Nanobody design against FliT

The target is FliT from an unclassified Erwinia, a small helical chaperone involved in flagellar biosynthesis.

Target sequence: MKLAPSLQQNYQHLLQLSQTMLRLANQGDWDTLVTEEAEYAATVKRIEAVTVVTPLTPVALQQLRPLLRHLLDNEIEIRRLVKRRQDELGQLMNNNTQQKNVLKAYGNMAGNVLMHPTASR

Starting nanobody: QVQLQESGGGLVQAGGSLRLSCAASGTIFRLLAVGWYRQAPGKERELVASITSGGSTNYADSVKGRFTISRDNAKNTVYLQMNSLKPEDTAVYYCAVSVDTYLPSPDELDYWGQGTQVTVSS

Backbone model:
Amino acid sequence: MKLAPSLQQNYQHLLQLSQTMLRLANQGDWDTLVTEEAEYAATVKRIEAVTVVTPLTPVALQQLRPLLRHLLDNEIEIRRLVKRRQDELGQLMNNNTQQKNVLKAYGNMAGNVLMHPTASR
Amino acid sequence: QVQLQESGGGLVQAGGSLRLSCAASGTIFRLLAVGWYRQAPGKERELVASITSGGSTNYADSVKGRFTISRDNAKNTVYLQMNSLKPEDTAVYYCAVSVDTYLPSPDELDYWGQGTQVTVSS
């Protein structure tokens, strides 16, 4: 038995959103990713509301199996990309701090002819 | 990377009860079937109970009438209430998500929890 047309459209919309969100994560467009994630969550809730009232048949679930796997795999990959970016930003902030400390140490070395020692303590 | 966390296992006397929880992360969880599986020492992992996204349940014959699976999608959590426990229920219990709700093969279940031990003393 085929999926109802409106439910099929909602699942196709989820797939389109999932693929768009993955592309945005790869591109680093985090602001647009957040916007698309809100629509993704809203679409999931619409599907959930319908399927609680009218549960999917085994045939419909079998038809959705490849789509659901694709959505699941994409959510995991998007989470990985977000985590990687968070780690990259953390590294950049740490590296800037290390460079700042190195420059402080260099400037504090006694006898730096090109710079006057600071009078302050 | 594990997106599922089981809890609620432990040691219990025969005839006792335990309630297992499977907490999941991810929005898609609401649309997936969830299954509880168990593995006793020296045995293959077997399906105990499953629940579809719409709430339809299925049980292994060995646990029918004693175990109840349920889900709370607001909390992204699935529960297994285990009553009238027997020593043969002793196993590590795993939750897993599946796109195939009736007879998921291990190859279709890429995302398992770490497991929780249930030990039923005689």

The site is a helical surface with a hydrophobic floor, which includes Tyr40, Val44, Ile47, Leu68, Leu71 and Leu72. Around it runs a charged rim, with Lys45, Arg65, Arg69 and Arg79 supplying positive charge and Glu37, Glu48, Asp73 and Glu75 negative charge. Numbering is sequential along each chain and follows no antibody scheme.

In the starting complex, the nanobody's CDR1 lays Thr27, Ile28, Leu31 and Leu32 across the floor, while its Arg30 pairs with FliT Glu48. From CDR3, Val99 lies against FliT Arg65, Leu68 and Arg69. All structures and binding effects here are computed predictions; none is measured. Each mutant is built on, and compared with, the best design so far, which I call the baseline.

Mutant 1. The modeled complex suggests that L31E loosens binding relative to the starting design. In CDR1, Leu31 rests on FliT Val44 and Ile47. The glutamate instead hydrogen-bonds to FliT Tyr11 and lies against Leu56, Leu61 and Leu68. The pose shifts, and nanobody Thr27 loses its hold on FliT Tyr40 and Glu75. A charge seems a poor replacement on this hydrophobic patch, and leucine stays.

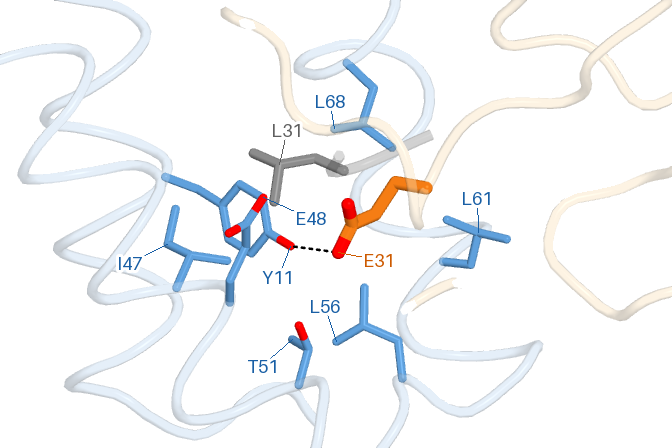
L31E with nearby FliT residues, including Tyr11, Ile47, Leu56, Leu61 and Leu68, showing the old side chain in gray, the new one in orange and the target's residues in blue. Throughout, dashed lines are the polar contacts of just the one model drawn; the text counts only contacts that most of the models share.

Mutant 2. My guess from the model is that T101S leaves binding about unchanged. Thr101 in CDR3 only grazes FliT Leu61, and serine settles against that same residue. The threonine methyl apparently contributes little, and the swap is not kept.

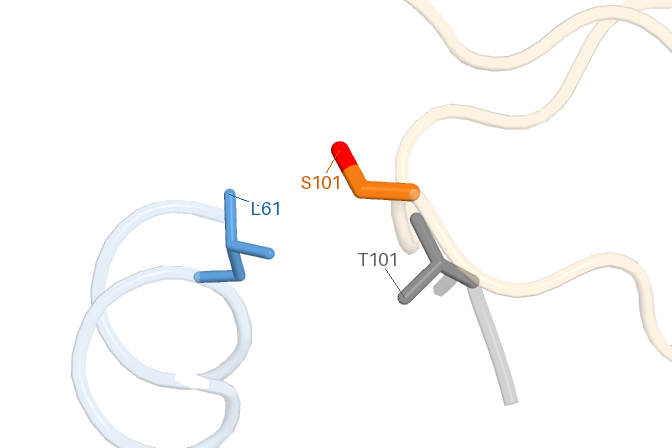
T101S beside FliT Leu61.

Mutant 3. In silico, the P106E mutant's affinity is on par with the baseline. Neither proline nor glutamate at this CDR3 position makes lasting contact with FliT, which probably explains why so different a side chain is tolerated. The baseline stands.

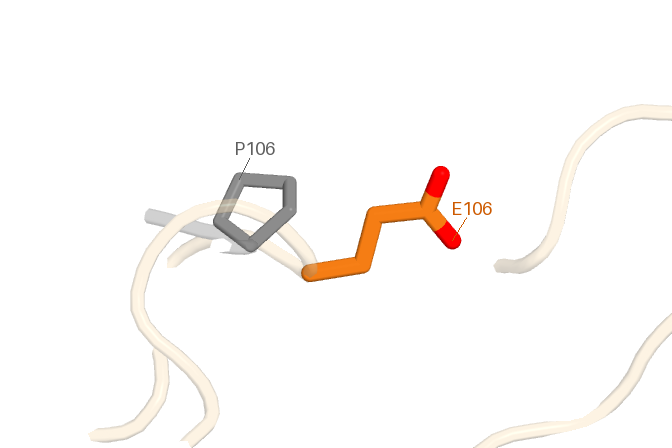
P106E, with no FliT residue close enough to draw.

Mutant 4. For I28L, the predicted outcome is essentially no change in engagement of FliT. Ile28 in CDR1 sits against FliT Leu71, Leu72 and Glu75, and its backbone hydrogen-bonds to that glutamate. Leucine gives up Glu75 but keeps the hydrophobic contacts, which seem to suffice. Isoleucine remains.

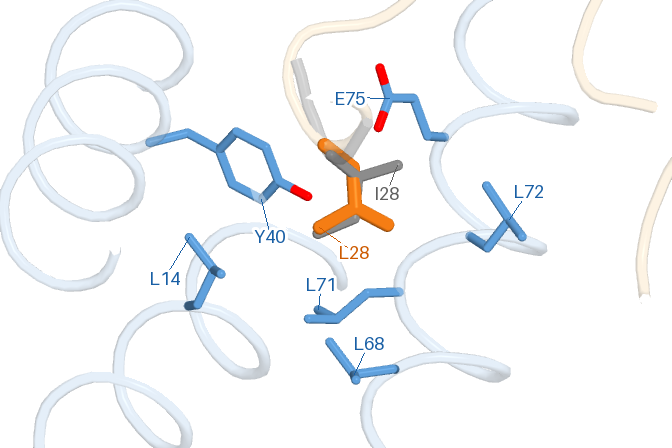
I28L among FliT Tyr40, Leu68, Leu71, Leu72 and Glu75.

Mutant 5. The modeled complex suggests that S53G+D100G+T101S+Y102I tightens binding. Position 53 in CDR2 and position 101 in CDR3 lose their glancing contacts with FliT. Nanobody Asp100 leans on FliT Arg65, whereas glycine just brushes Leu61, Gln62, Arg65 and Leu68. Replacing Tyr102 with isoleucine trades FliT Pro58 for Leu61, and nanobody Leu31 gains contact with FliT Glu48. Glycine may let the loop fit the helix more easily, but no single swap can take the credit. All four enter the baseline.

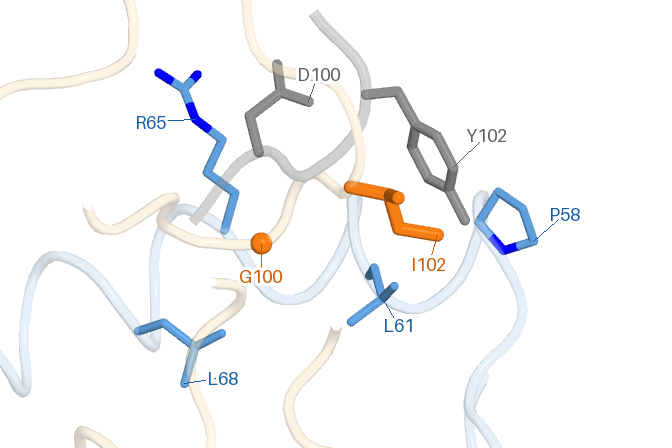
D100G and Y102I with FliT Pro58, Leu61, Arg65 and Leu68.

Mutant 6. My reading of the prediction is that S98A strengthens binding. Neither serine nor alanine at this position near the start of CDR3 touches FliT consistently, so the contacts do not explain the gain. An effect on loop shape is possible. Ala98 is carried forward.

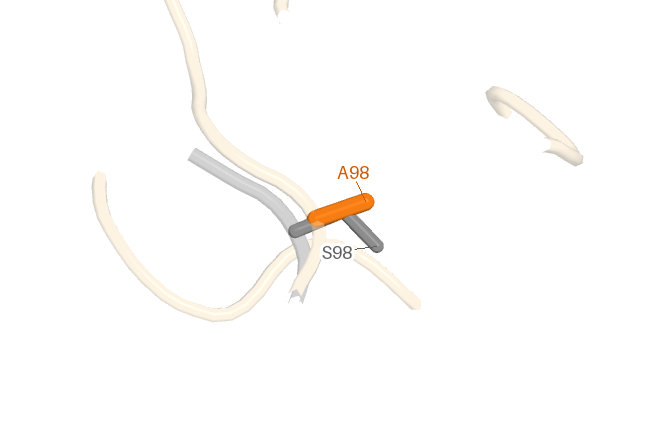
S98A, with no FliT residue within drawing range.

Mutant 7. In silico, the affinity of T27N+I28L+R30Q+L32I falls far below the baseline. All four swaps lie in CDR1. Asn27 keeps FliT Tyr40 and Glu75 but loses Ala41 and Val44, and Leu28 drops its backbone bond to Glu75. Gln30 cannot reproduce arginine's salt bridge to FliT Glu48, while Ile32 comes away from FliT Leu68 and Leu72. Contacts from CDR3 rearrange as well. Since I28L alone is neutral in the starting design, I suspect the other swaps or the combination. None is kept.

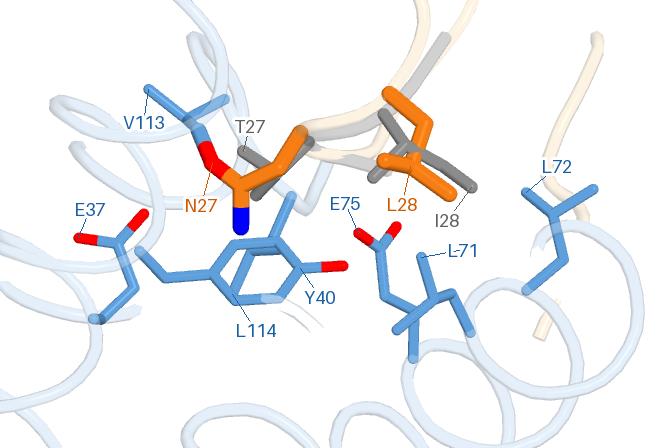
T27N and I28L with FliT residues including Glu37, Tyr40, Leu71, Leu72 and Glu75.

Mutant 8. For L103I, the predicted outcome is improved engagement of FliT. Position 103 in CDR3 has no persistent target contact before or after. Elsewhere, nanobody Glu108 gains a salt bridge to FliT Arg65, and nanobody Ile102 leaves FliT Pro58. The beta-branched side chain may act indirectly, reshaping the loop so that its acidic stretch meets the basic rim. Ile103 joins the baseline.

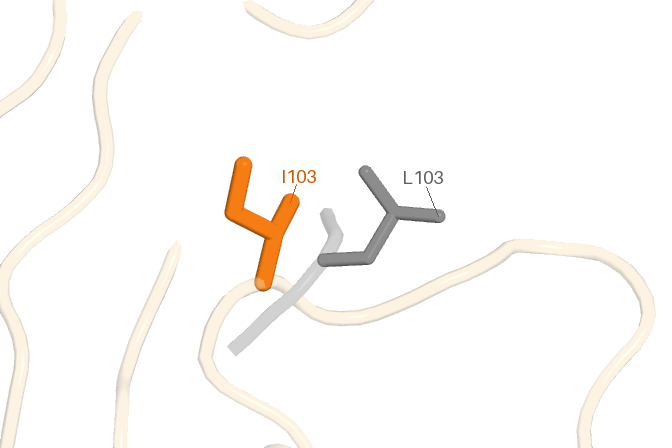
L103I, with no FliT residue near enough to show.

Mutant 9. Modeling suggests that L32D greatly loosens binding. Leu32 in CDR1 covers FliT Leu68 and Leu72. With aspartate, the nanobody cannot be placed reliably, so there are no new contacts to read. The likely problem is the cost of stripping water from a carboxylate and setting it against leucines. The baseline keeps Leu32.

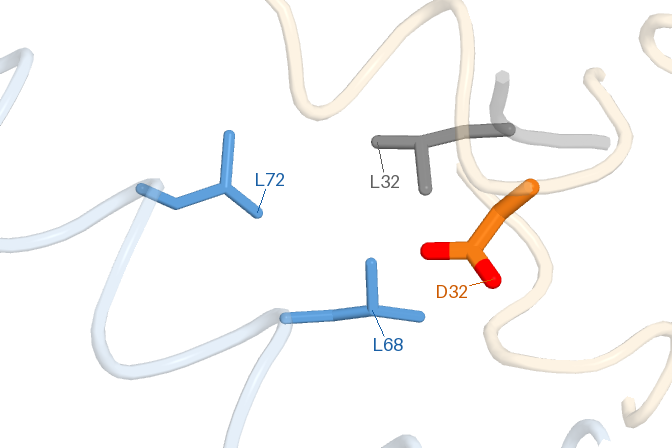
L32D laid onto the earlier design's pose, beside FliT Leu68 and Leu72.

Mutant 10. My guess from the model is that T27A+I28V+L32F+G100F weakens binding severely. In the baseline, nanobody Thr27, Ile28 and Leu32 cover much of the floor, and Gly100 now makes a backbone-to-backbone hydrogen bond with FliT Gln62. The mutant has no trustworthy docked arrangement. Shrinking two side chains and enlarging two others plausibly spoils the fit even though all are hydrophobic, but I cannot apportion the blame. The set is dropped.

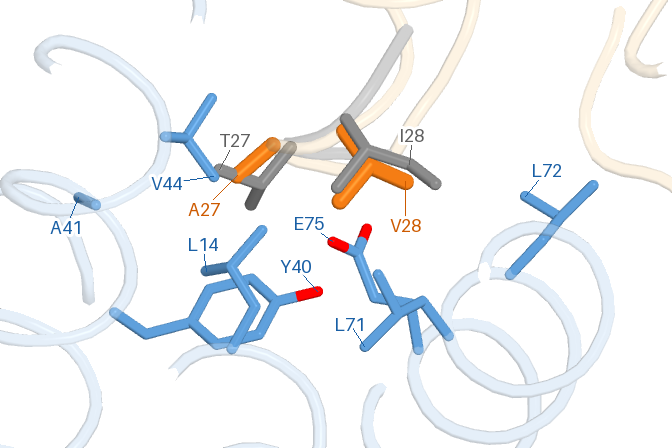
I28V and T27A with FliT residues including Tyr40, Ala41, Val44, Leu71, Leu72 and Glu75.

Mutant 11. In silico, the G100W mutant's affinity declines sharply. Tryptophan lies against FliT Arg65, but glycine's backbone bond to Gln62 disappears. So do the links to Arg65 from the backbone of nanobody Val99 and the side chain of Glu108. New packing elsewhere on FliT Arg69 and Ile76 does not compensate. I infer that the ring crowds a polar network between CDR3 and the helix, and glycine stays.

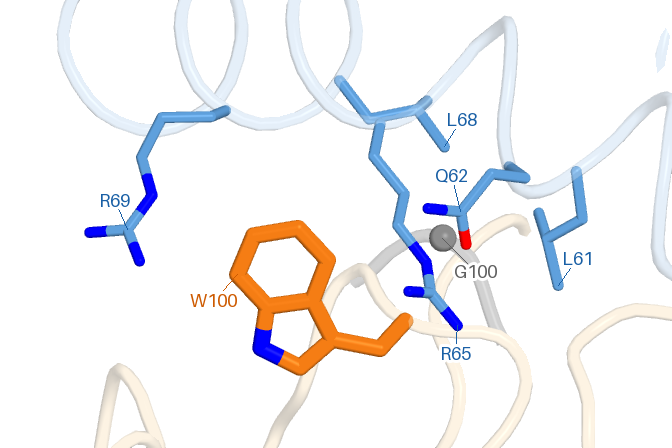
G100W among FliT Leu61, Gln62, Arg65, Leu68 and Arg69.

Mutant 12. For S101R, the computed outcome is no real change in engagement. Ser101 in CDR3 skims FliT Leu61, whereas arginine brings a like charge near FliT Arg65. Nanobody Glu108 loses its salt bridge and framework Ser25 its hydrogen bond to FliT Arg79, while nanobody Ile28 gains FliT Leu68. The contacts do not fully explain this tolerance, though they suggest that neither lost bond is indispensable. Serine is retained.

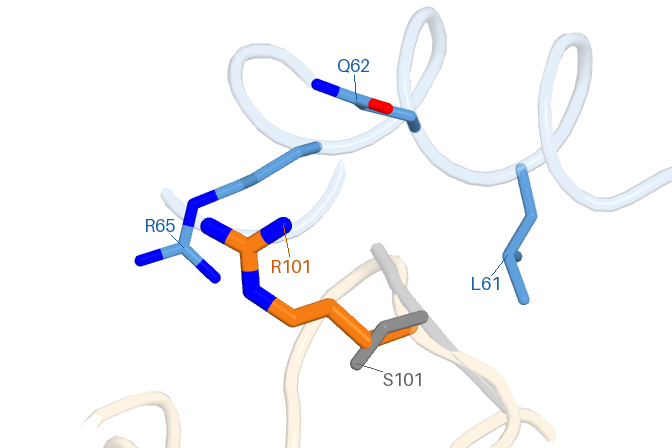
S101R near FliT Leu61, Gln62 and Arg65.

Mutant 13. The modeled complex suggests that G100F makes binding much looser. Phenylalanine rests on FliT Arg65 and bonds to it through its backbone, yet the Gln62 bond is gone. Nanobody Val99 and Glu108 again lose their bonds to Arg65, and nanobody Ile28 leaves FliT Tyr40. This echoes tryptophan and shows that one swap from mutant 10 is damaging by itself, without clearing the other three. The baseline is unchanged.

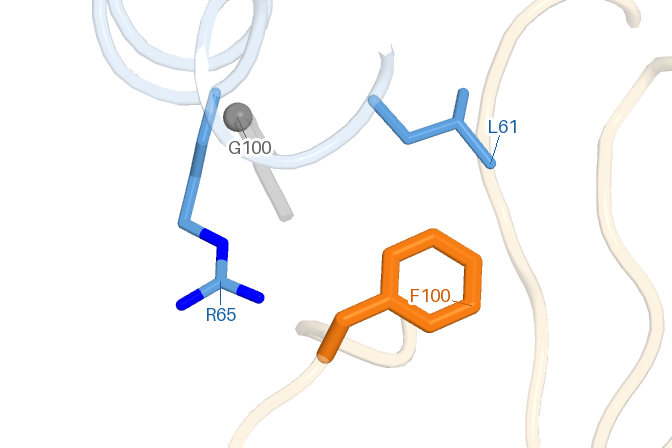
G100F beside FliT Leu61 and Arg65, with the old binder laid onto the new pose.

Mutant 14. My expectation from the model is that D110K weakens binding greatly. Asp110 in CDR3 forms a salt bridge with FliT Arg65, and lysine pairs with FliT Asp73 instead. Meanwhile nanobody Val2, Ser25 and Ile28 lose contacts with FliT Leu72, Arg79 and Tyr40, respectively. Switching partners appears to unsettle the wider interface, so one salt bridge is not worth another. Aspartate stays.

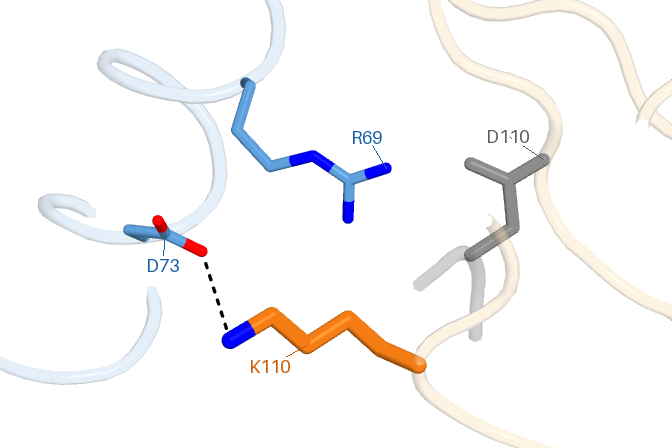
D110K with FliT Arg69 and Asp73, the old binder laid onto the new pose.

Mutant 15. In silico, the affinity of T27E+R30A+V99P+G100P drops far below the baseline. No dependable pose emerges, so I can only reason from the old contacts. In CDR1, Glu27 would bring a charge near FliT Tyr40 and Glu75, and Ala30 cannot pair with FliT Glu48. In CDR3, the prolines lack amide hydrogens and constrain the very backbone that bonds to FliT Arg65 and Gln62. Any of these could contribute, and none is carried forward.

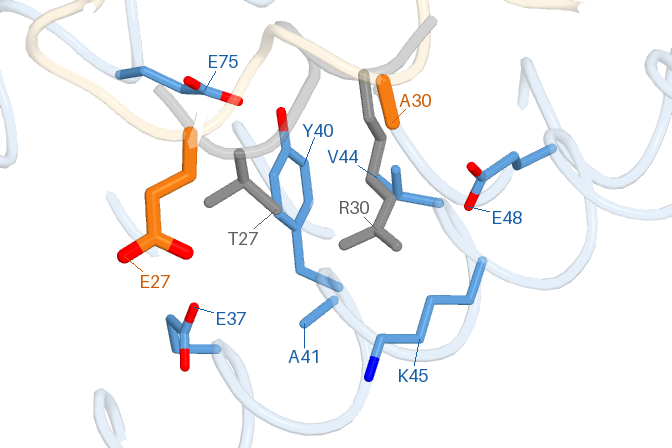
T27E and R30A laid onto the earlier design's pose, with FliT residues including Tyr40, Val44, Lys45, Glu48 and Glu75.

The best design is mutant 8, which carries S53G+S98A+D100G+T101S+Y102I+L103I. It is predicted to bind far better than the starting nanobody, and its interface is modeled with confidence.

Final nanobody: QVQLQESGGGLVQAGGSLRLSCAASGTIFRLLAVGWYRQAPGKERELVASITGGGSTNYADSVKGRFTISRDNAKNTVYLQMNSLKPEDTAVYYCAVAVGSIIPSPDELDYWGQGTQVTVSS

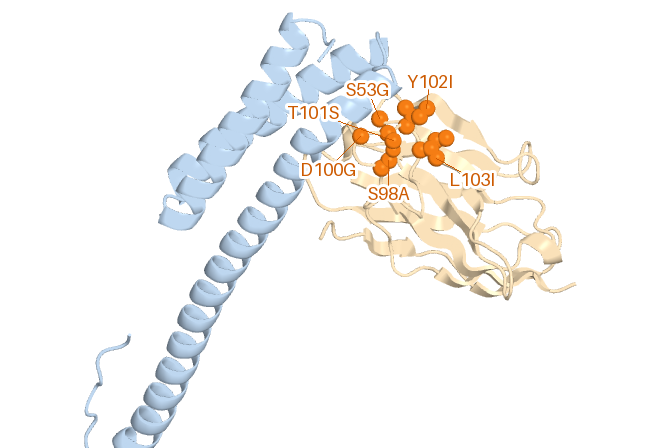
The whole final complex, with FliT in pale blue, the nanobody in pale orange and side chains that differ from the start as orange spheres.

The predictions favor a binder that covers FliT's hydrophobic floor with CDR1, using a compact threonine at 27, isoleucine or leucine at 28, and leucines at 31 and 32, while Arg30 reaches FliT Glu48. In CDR3 they favor Val99 against FliT Leu68, Arg69 and Leu72, a glycine at 100 whose backbone can meet FliT Gln62, and an acid at 110 facing FliT Arg65, with Glu108 as a more dispensable helper. Nanobody Ala98 and Ile103 help without steady target contact, while positions 101 and 106 tolerate the swaps tried. The things to avoid in the binder are acids at 31 or 32, aromatic bulk at 100, charge reversal at 110, and rewriting several CDR1 contact residues at once.